Changing a nanobody against bacterial 5-formyltetrahydrofolate cyclo-ligase

The target, bacterial 5-formyltetrahydrofolate cyclo-ligase: MTTKAQIRRMIWDKLEREDIAAFPRPCHGRIPNFVGNREATMRLLELEEFQKARCVFCAPDHTLRAARDLVLAQGKVLAAATPHMKSFVELRGRVNTSIRGLIKHGRPLRTPVDLIVQGSVAVDLKGNRLGKGKGYGDREIAYLKERGLARPDVKVVTIVHDAQIVDDLSALMSEDDVPVDYILTPTRCISTSRLTDGKTD

The starting binder, a nanobody numbered sequentially along its chain: QWQLVESGGGLVQAGGSLRLSCTASGFTGIVPYMGWYRQTAGNEREWVAFIVNSGVPRYADSVKGRFTISRDNAKNTVYLQMNSLKPEDTAVYYCATVKTWYSTDLSWGQGTPVTVSS

Here is the predicted structure of the unmutated complex.
Amino acid sequence: MTTKAQIRRMIWDKLEREDIAAFPRPCHGRIPNFVGNREATMRLLELEEFQKARCVFCAPDHTLRAARDLVLAQGKVLAAATPHMKSFVELRGRVNTSIRGLIKHGRPLRTPVDLIVQGSVAVDLKGNRLGKGKGYGDREIAYLKERGLARPDVKVVTIVHDAQIVDDLSALMSEDDVPVDYILTPTRCISTSRLTDGKTD
Amino acid sequence: QWQLVESGGGLVQAGGSLRLSCTASGFTGIVPYMGWYRQTAGNEREWVAFIVNSGVPRYADSVKGRFTISRDNAKNTVYLQMNSLKPEDTAVYYCATVKTWYSTDLSWGQGTPVTVSS
Repeated sequence: MTTKAQIRRMIWDKLEREDIAAFPRPCHGRIPNFVGNREATMRLLELEEFQKARCVFCAPDHTLRAARDLVLAQGKVLAAATPHMKSFVELRGRVNTSIRGLIKHGRPLRTPVDLIVQGSVAVDLKGNRLGKGKGYGDREIAYLKERGLARPDVKVVTIVHDAQIVDDLSALMSEDDVPVDYILTPTRCISTSRLTDGKTD
Repeated sequence: QWQLVESGGGLVQAGGSLRLSCTASGFTGIVPYMGWYRQTAGNEREWVAFIVNSGVPRYADSVKGRFTISRDNAKNTVYLQMNSLKPEDTAVYYCATVKTWYSTDLSWGQGTPVTVSS
């Protein structure tokens, strides 16, 4: 049976071998940055949940820097966690959204989050998501929910390269793994099947 | 086995009030979230309000200032006080919860109809 660690290594190796990985490299042990990240990020503008959101949470990973910048450029509140969940902050206006920028300009998060943006190592079309192995992404979402800063059914978006979409992660998922609702790639905006399997149509 | 049971729906004139309640039974401990959604015919369920186990409430913009959510953790019961009701508030109101802070799969009650006449 293939393990989470084996899938992570397979994806990291593939992104480096095919020269898809972008700074910082090597991507091993990270949420990968990738060629076409800006194009994938701009697809946030296609999502109604993003258009309507007043506050968007984006994880602190480098691959999401363009997403953090886009949130602020759209006049929205940016919510973020600093690395290792040391603090949860909100930012407004056109400020630096690097990790140093989050620390320098962040104020304690108090604005409820309308949409969550995360990076992934791998994802499938059912919305199963694999992070870098520390569980920070899932715990960030649980933190927001526990403090009443996000709805139980808040939508989750991930931004990946097409090469990070794998066949089926279901056998590897546990109750502590939070699925995604949308996958944005340089070429596509995908509604995962968890949106269509909900029998709410 | 666990259940969510709503009560308190009914017919009321515009400007009136209703108090909904929902009890979660069959749980051990305090449920993480208790909240309300509503649904009109032909539309998706719309979030109305929720309250987390620490007592922090949140409201949809359309109900802020008119609706108040509260909970009794000892009874795992949530209340929705609906004041200044409008015809637009007419819907079936559903109680909802989650099993853990990681879960996105809502558990639903059967719903309680609310009709606000003009």

All structures and binding effects here are computed estimates that only experiments could confirm.

Step 1. The takeaway for changing the binder's Ile30 to Thr (CDR1), Arg58 to Asn (CDR2) and Thr100 to Ser (CDR3): predicted binding deteriorated. Asn58 kept arginine's contact with target Pro112 and its hydrogen bond to the target's Gly148 backbone, but no longer packed against that glycine. Positions 30 and 100 made no steady contact before or after, so the shorter residue at 58 was the likeliest cause, though unproven. The starting design remained the template, the best design so far.

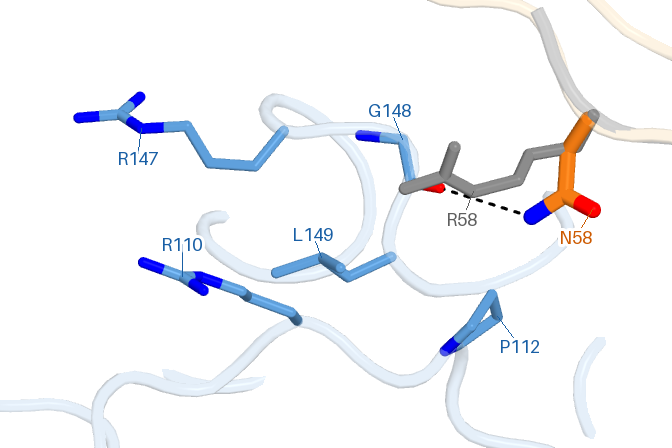
Binder Arg58 to Asn, with the old side chain gray, the new one orange, and target residues including Pro112 and Gly148 blue. Throughout, dashed lines are the polar contacts of just the one model drawn; some don't hold up in repeat predictions, and the text doesn't count them.

Step 2. Binder Asp105 to Glu, in CDR3. Predicted outcome: essentially no change in affinity. Aspartate had only grazed target Arg194, and the longer glutamate found no lasting partner, so there was apparently little to lose. The template kept Asp105.

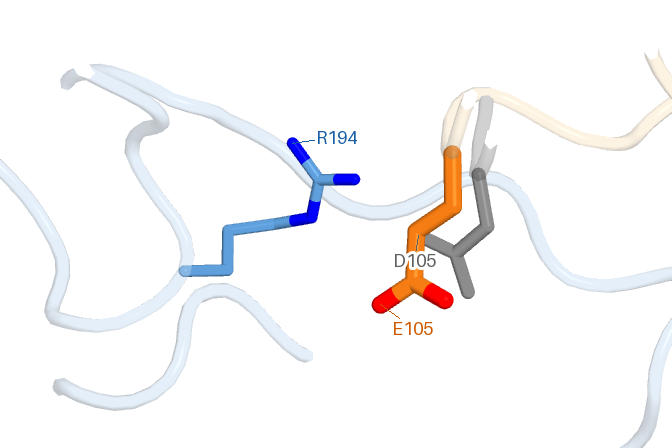
Binder Asp105 to Glu, shown with target Arg194.

Step 3. As for Val98 to Ile, Trp101 to Tyr and Thr104 to Ser, all in CDR3, the binder was predicted to bind about as well as before. Ile98 still rested on target Pro152, and Tyr101 covered the same target helix residues as tryptophan: Ala142, Lys145 and Glu146. Ser104 traded a hydrogen bond to target Arg194 for bonds to Lys145 and the Pro152 backbone. These conservative changes were not carried forward.

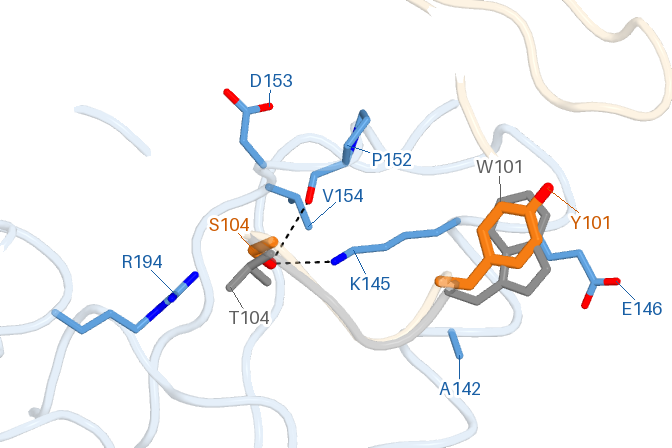
Binder Thr104 to Ser and Trp101 to Tyr, with target Ala142, Lys145, Glu146, Pro152 and Arg194.

Step 4. The takeaway for binder Thr100 to Asn, Thr104 to Gly and Asp105 to Glu: predicted binding improved. Asn100 gained a hydrogen bond to the backbone of target Glu175, Gly104 gave up the bond to target Arg194, and Glu105 had no steady partner. Nearby, the binder's Trp101 and Tyr102 backbones took over from its Ser103 in bonding to target Lys145, while Ser103 settled against target Pro179. Glycine may have let the loop reseat, although its contribution was not isolated. All three changes entered the template.

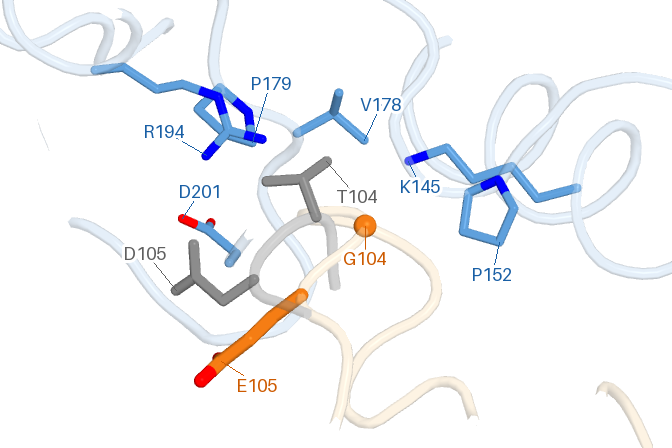
Binder Thr104 to Gly and Asp105 to Glu, with target Lys145, Pro152, Pro179 and Arg194.

Step 5. Binder Trp101 to Tyr and Gly104 to Ser. Predicted outcome: loss of affinity. Tyr101 still lay against the target helix and Ser104 bonded to target Arg194, but the hydrogen bonds gained in step 4 vanished, as did the contact with target Pro179. A new salt bridge from binder Lys99 to target Glu175 apparently could not compensate for the loop slipping back toward its earlier arrangement. Both changes were dropped.

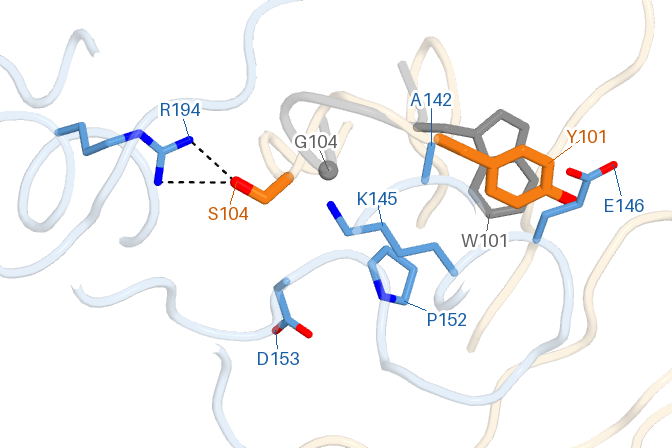
Binder Trp101 to Tyr and Gly104 to Ser, with target Ala142, Lys145, Glu146 and Arg194.

Step 6. As for Asn100 to Gly and Gly104 to Pro, the binder ended up with far weaker predicted binding. Pro104 leaned on target Pro179 and Arg194, but Gly100 lost the bond to target Glu175, and the binder's Trp101 and Tyr102 backbones released target Lys145. Proline's restricted backbone may have distorted the loop, though the missing asparagine could also have mattered. The template stood.

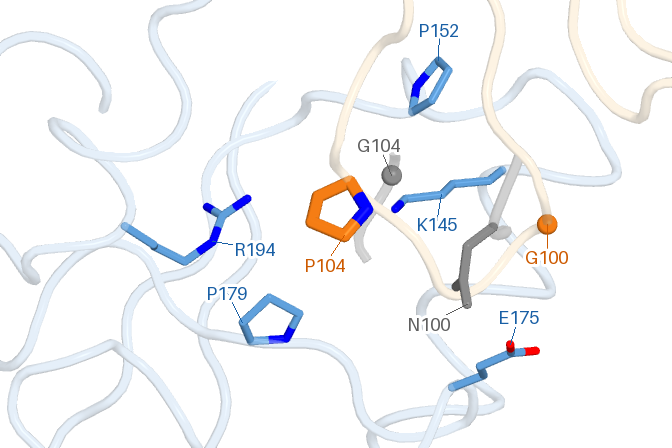
Binder Gly104 to Pro and Asn100 to Gly, with target Lys145, Glu175, Pro179 and Arg194.

Step 7. The takeaway for binder Arg58 to Glu: modelled binding deteriorated. Arginine had lain against target Pro112, which glutamate hardly reached. This lone change suggested that arginine's long side chain was useful, although the effects of length and reversed charge could not be separated. Arg58 stayed.

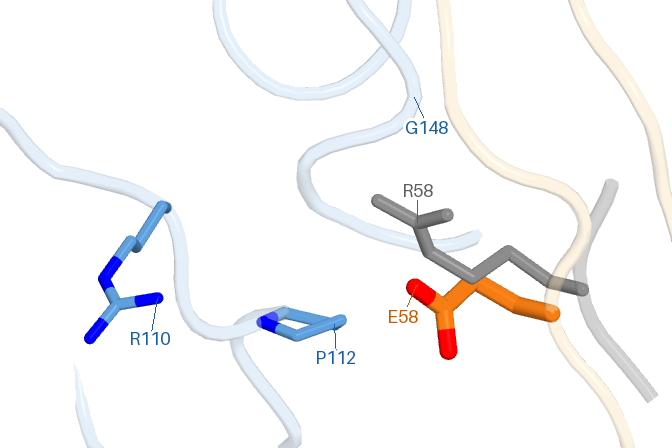
Binder Arg58 to Glu, with target Arg110, Pro112 and Gly148.

Step 8. Binder Trp101 to Ala. Predicted outcome: a large loss of affinity. Tryptophan had covered target Lys145 and Glu146 while its backbone bonded to the lysine; with alanine, the binder could not be placed reliably on the target. A broad ring can shield the hydrocarbon stems of such charged residues, a job probably beyond a methyl group. The template kept Trp101.

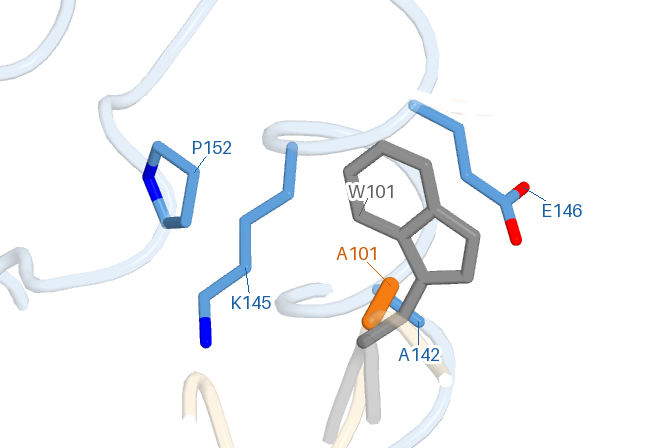
Binder Trp101 to Ala, with target Ala142, Lys145, Glu146 and Pro152.

Step 9. As for Gly55 to Glu, in CDR2, the binder was predicted to bind better. Where glycine had made no steady contact, glutamate lay against target Arg147 and formed a salt bridge with it, plausibly benefiting from both reach and opposite charge. Binder Val52 also met target Glu146, and binder Asn53 bonded to that residue's backbone. Glu55 joined the template.

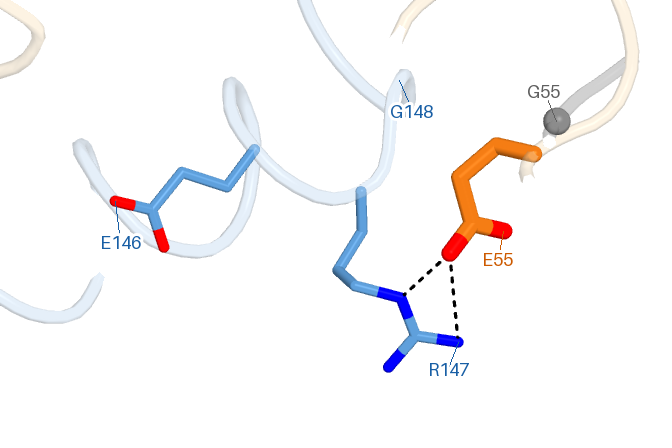
Binder Gly55 to Glu, with target Glu146, Arg147 and Gly148.

Step 10. The takeaway for binder Tyr33 to Phe (CDR1) and Ser54 to Gly (CDR2): computed binding improved. The ring at 33 sat on target Pro152 with or without its hydroxyl, and position 54 stayed unengaged, so their own contacts did not explain the gain. Elsewhere, binder Arg58 bonded to the backbone of target Arg110, and binder Trp101 reached target Pro152. Binder Val52 moved to target Gly148 as it and Asn53 let go of Glu146. Both changes entered the template.

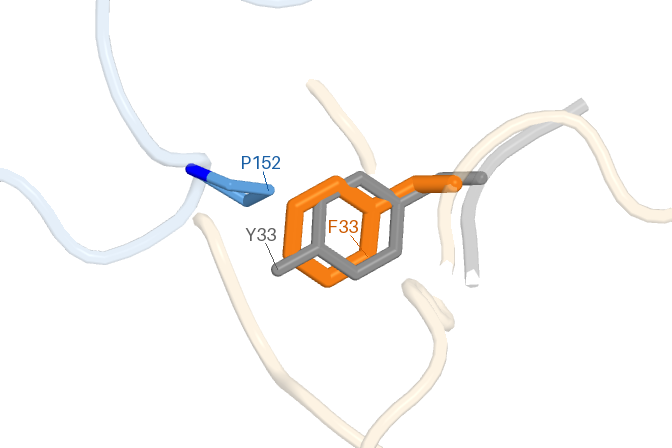
Binder Tyr33 to Phe, shown with target Pro152.

Step 11. Binder Phe50 to Glu and Arg58 to His, both in CDR2. Predicted outcome: a large loss of affinity. Phe50 had covered target Gly148 and Arg151, while Arg58 had touched target Pro112 and bonded to the Arg110 and Gly148 backbones. No trustworthy complex emerged for the variant. Losing the phenyl ring, arginine's reach or both could have been responsible, and neither change was kept.

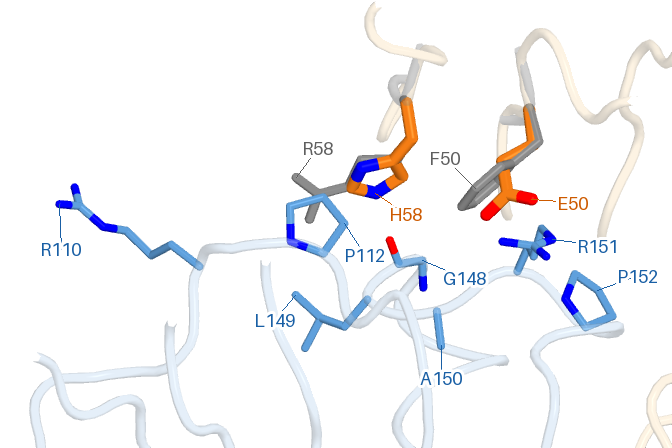
Binder Phe50 to Glu and Arg58 to His, laid onto the earlier design's pose, with target Arg110, Pro112, Gly148 and Arg151.

Step 12. As for Gly104 to Trp, the binder was expected to bind far worse. The new ring pressed against target Lys145, Glu146 and Pro152, the residues that binder Trp101 had been using. Trp101 lost its hold on Lys145, and binder Asn100 lost its bond to target Glu175. The added bulk seemed to displace better interactions than it supplied, and Gly104 stayed.

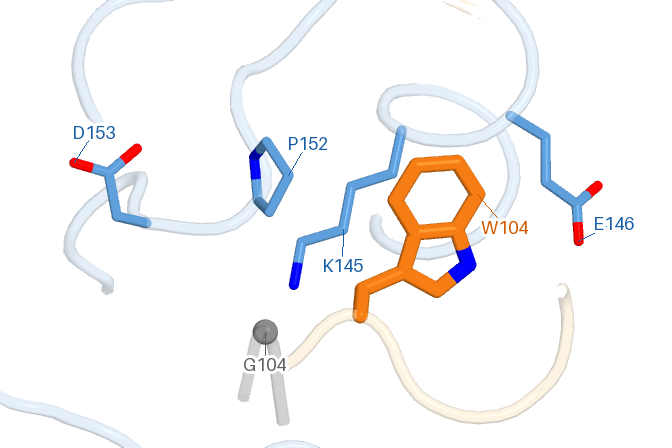
Binder Gly104 to Trp, with target Lys145, Glu146, Pro152 and Asp153.

Step 13. The takeaway for binder Trp101 to Asp: predicted binding deteriorated sharply. The variant had no dependable placement on the target. Aspartate might seem a good partner for target Lys145, but it offered little surface to replace the ring across Lys145, Glu146 and Pro152, and Glu146 may have repelled it. The template was unchanged.

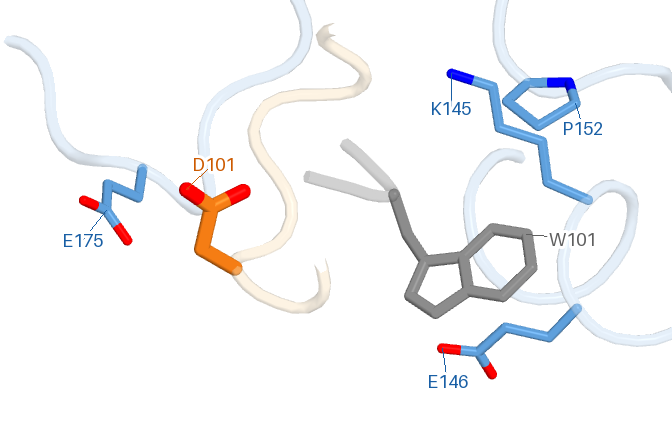
Binder Trp101 to Asp, laid onto the earlier design's pose, with target Lys145, Glu146, Pro152 and Glu175.

Step 14. Binder Gly104 to Asp. Predicted outcome: a steep loss of affinity. Glycine had only brushed target Lys145, Pro152 and Asp153, yet replacing it left the complex without a reliable model. Repulsion from Asp153 was possible, but the results with proline and tryptophan suggested a broader need for space or backbone freedom. Glycine was retained.

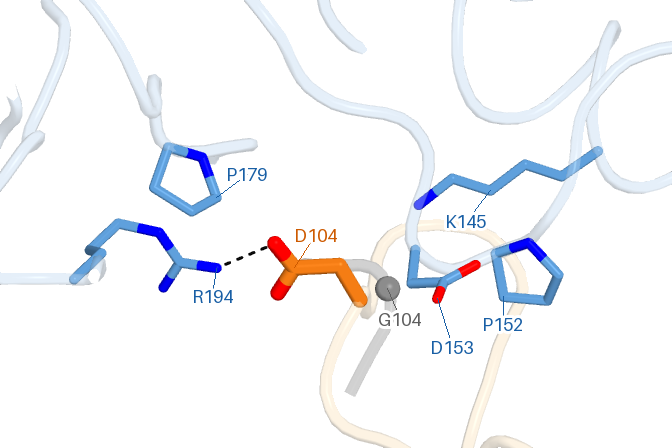
Binder Gly104 to Asp, with target Lys145, Pro152, Asp153 and Arg194.

Step 15. As for Ser103 to Thr, in CDR3, the binder ended up with about the same predicted affinity. Threonine preserved both the contact with target Pro179 and the hydrogen bond to target Arg194, which came from the binder's backbone and so presumably tolerated an extra methyl group. Binder Glu105 came near the similarly charged target Asp201 without an evident net cost. The template kept Ser103.

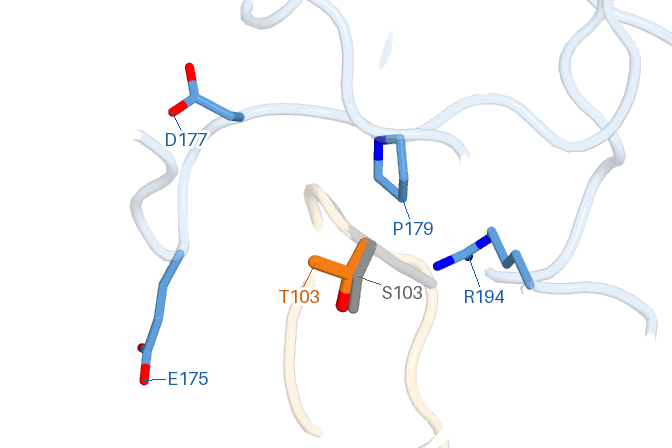
Binder Ser103 to Thr, with target Glu175, Asp177, Pro179 and Arg194.

Step 16. The takeaway for binder Glu55 to Gly and Trp101 to Tyr: modelled binding deteriorated greatly. Gly55 lost contact with target Arg147, and Tyr101 held the target helix and the bond to Lys145 but missed Pro152. Binder Arg58 also released target Arg110, and binder Leu106 left target Asp153. Undoing step 9 probably contributed, while tyrosine's share remained uncertain. Neither change was adopted.

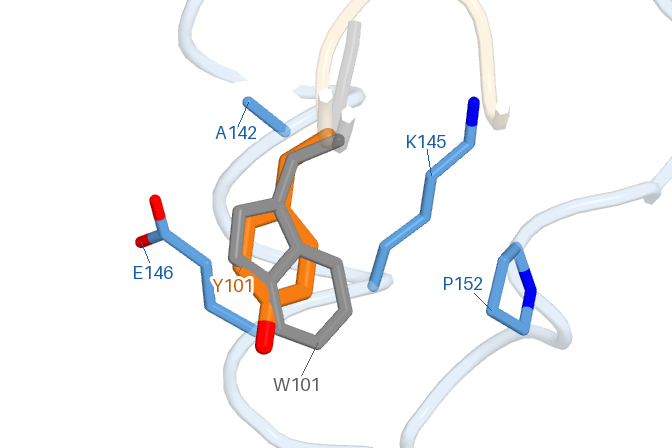
Binder Trp101 to Tyr, with target Ala142, Lys145, Glu146 and Pro152.

The best design was the template from step 10, predicted to bind far better than the start. It carried Tyr33 to Phe, Ser54 to Gly, Gly55 to Glu, Thr100 to Asn, Thr104 to Gly and Asp105 to Glu.

Its sequence: QWQLVESGGGLVQAGGSLRLSCTASGFTGIVPFMGWYRQTAGNEREWVAFIVNGEVPRYADSVKGRFTISRDNAKNTVYLQMNSLKPEDTAVYYCATVKNWYSGELSWGQGTPVTVSS

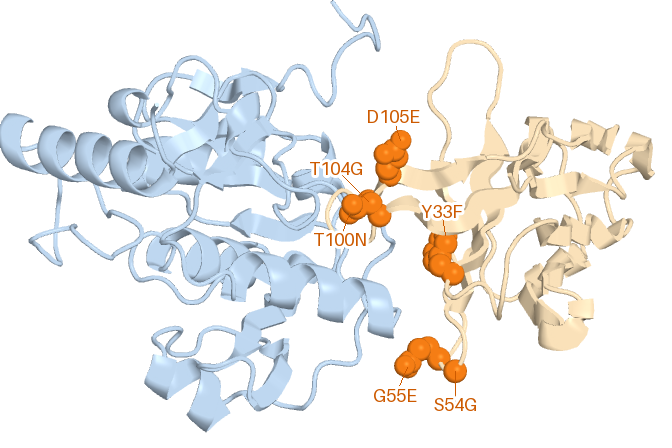
The whole final complex, with the target pale blue, the binder pale orange, and side chains that differ from the start as orange spheres.

Against this target, the predictions favored a CDR3 with large aromatic residues: Trp101 across target Lys145, Glu146 and Pro152, and Tyr102, never varied, against target Asp138, Ala142, Asp176 and Val178. Both backbones bonded to Lys145 in a loop that also carried the hydrogen-bonding Asn100 and the small, flexible Gly104, while position 103 accepted serine or threonine. In CDR2, they favored an acidic Glu55 beside target Arg147 and a long Arg58 reaching target Pro112 and nearby backbone.

The target loop from Gly148 to Asp153 was met by the binder's aromatic Phe33, Tyr37, Trp47 and Phe50 and aliphatic Val52, Val98 and Leu106, while binder Asp61 formed a salt bridge with target Arg54; none of these was tested alone. The predictions argued against small or acidic residues at binder position 101, replacing Gly104, putting glutamate at 58, or giving up Phe50 and Arg58 together.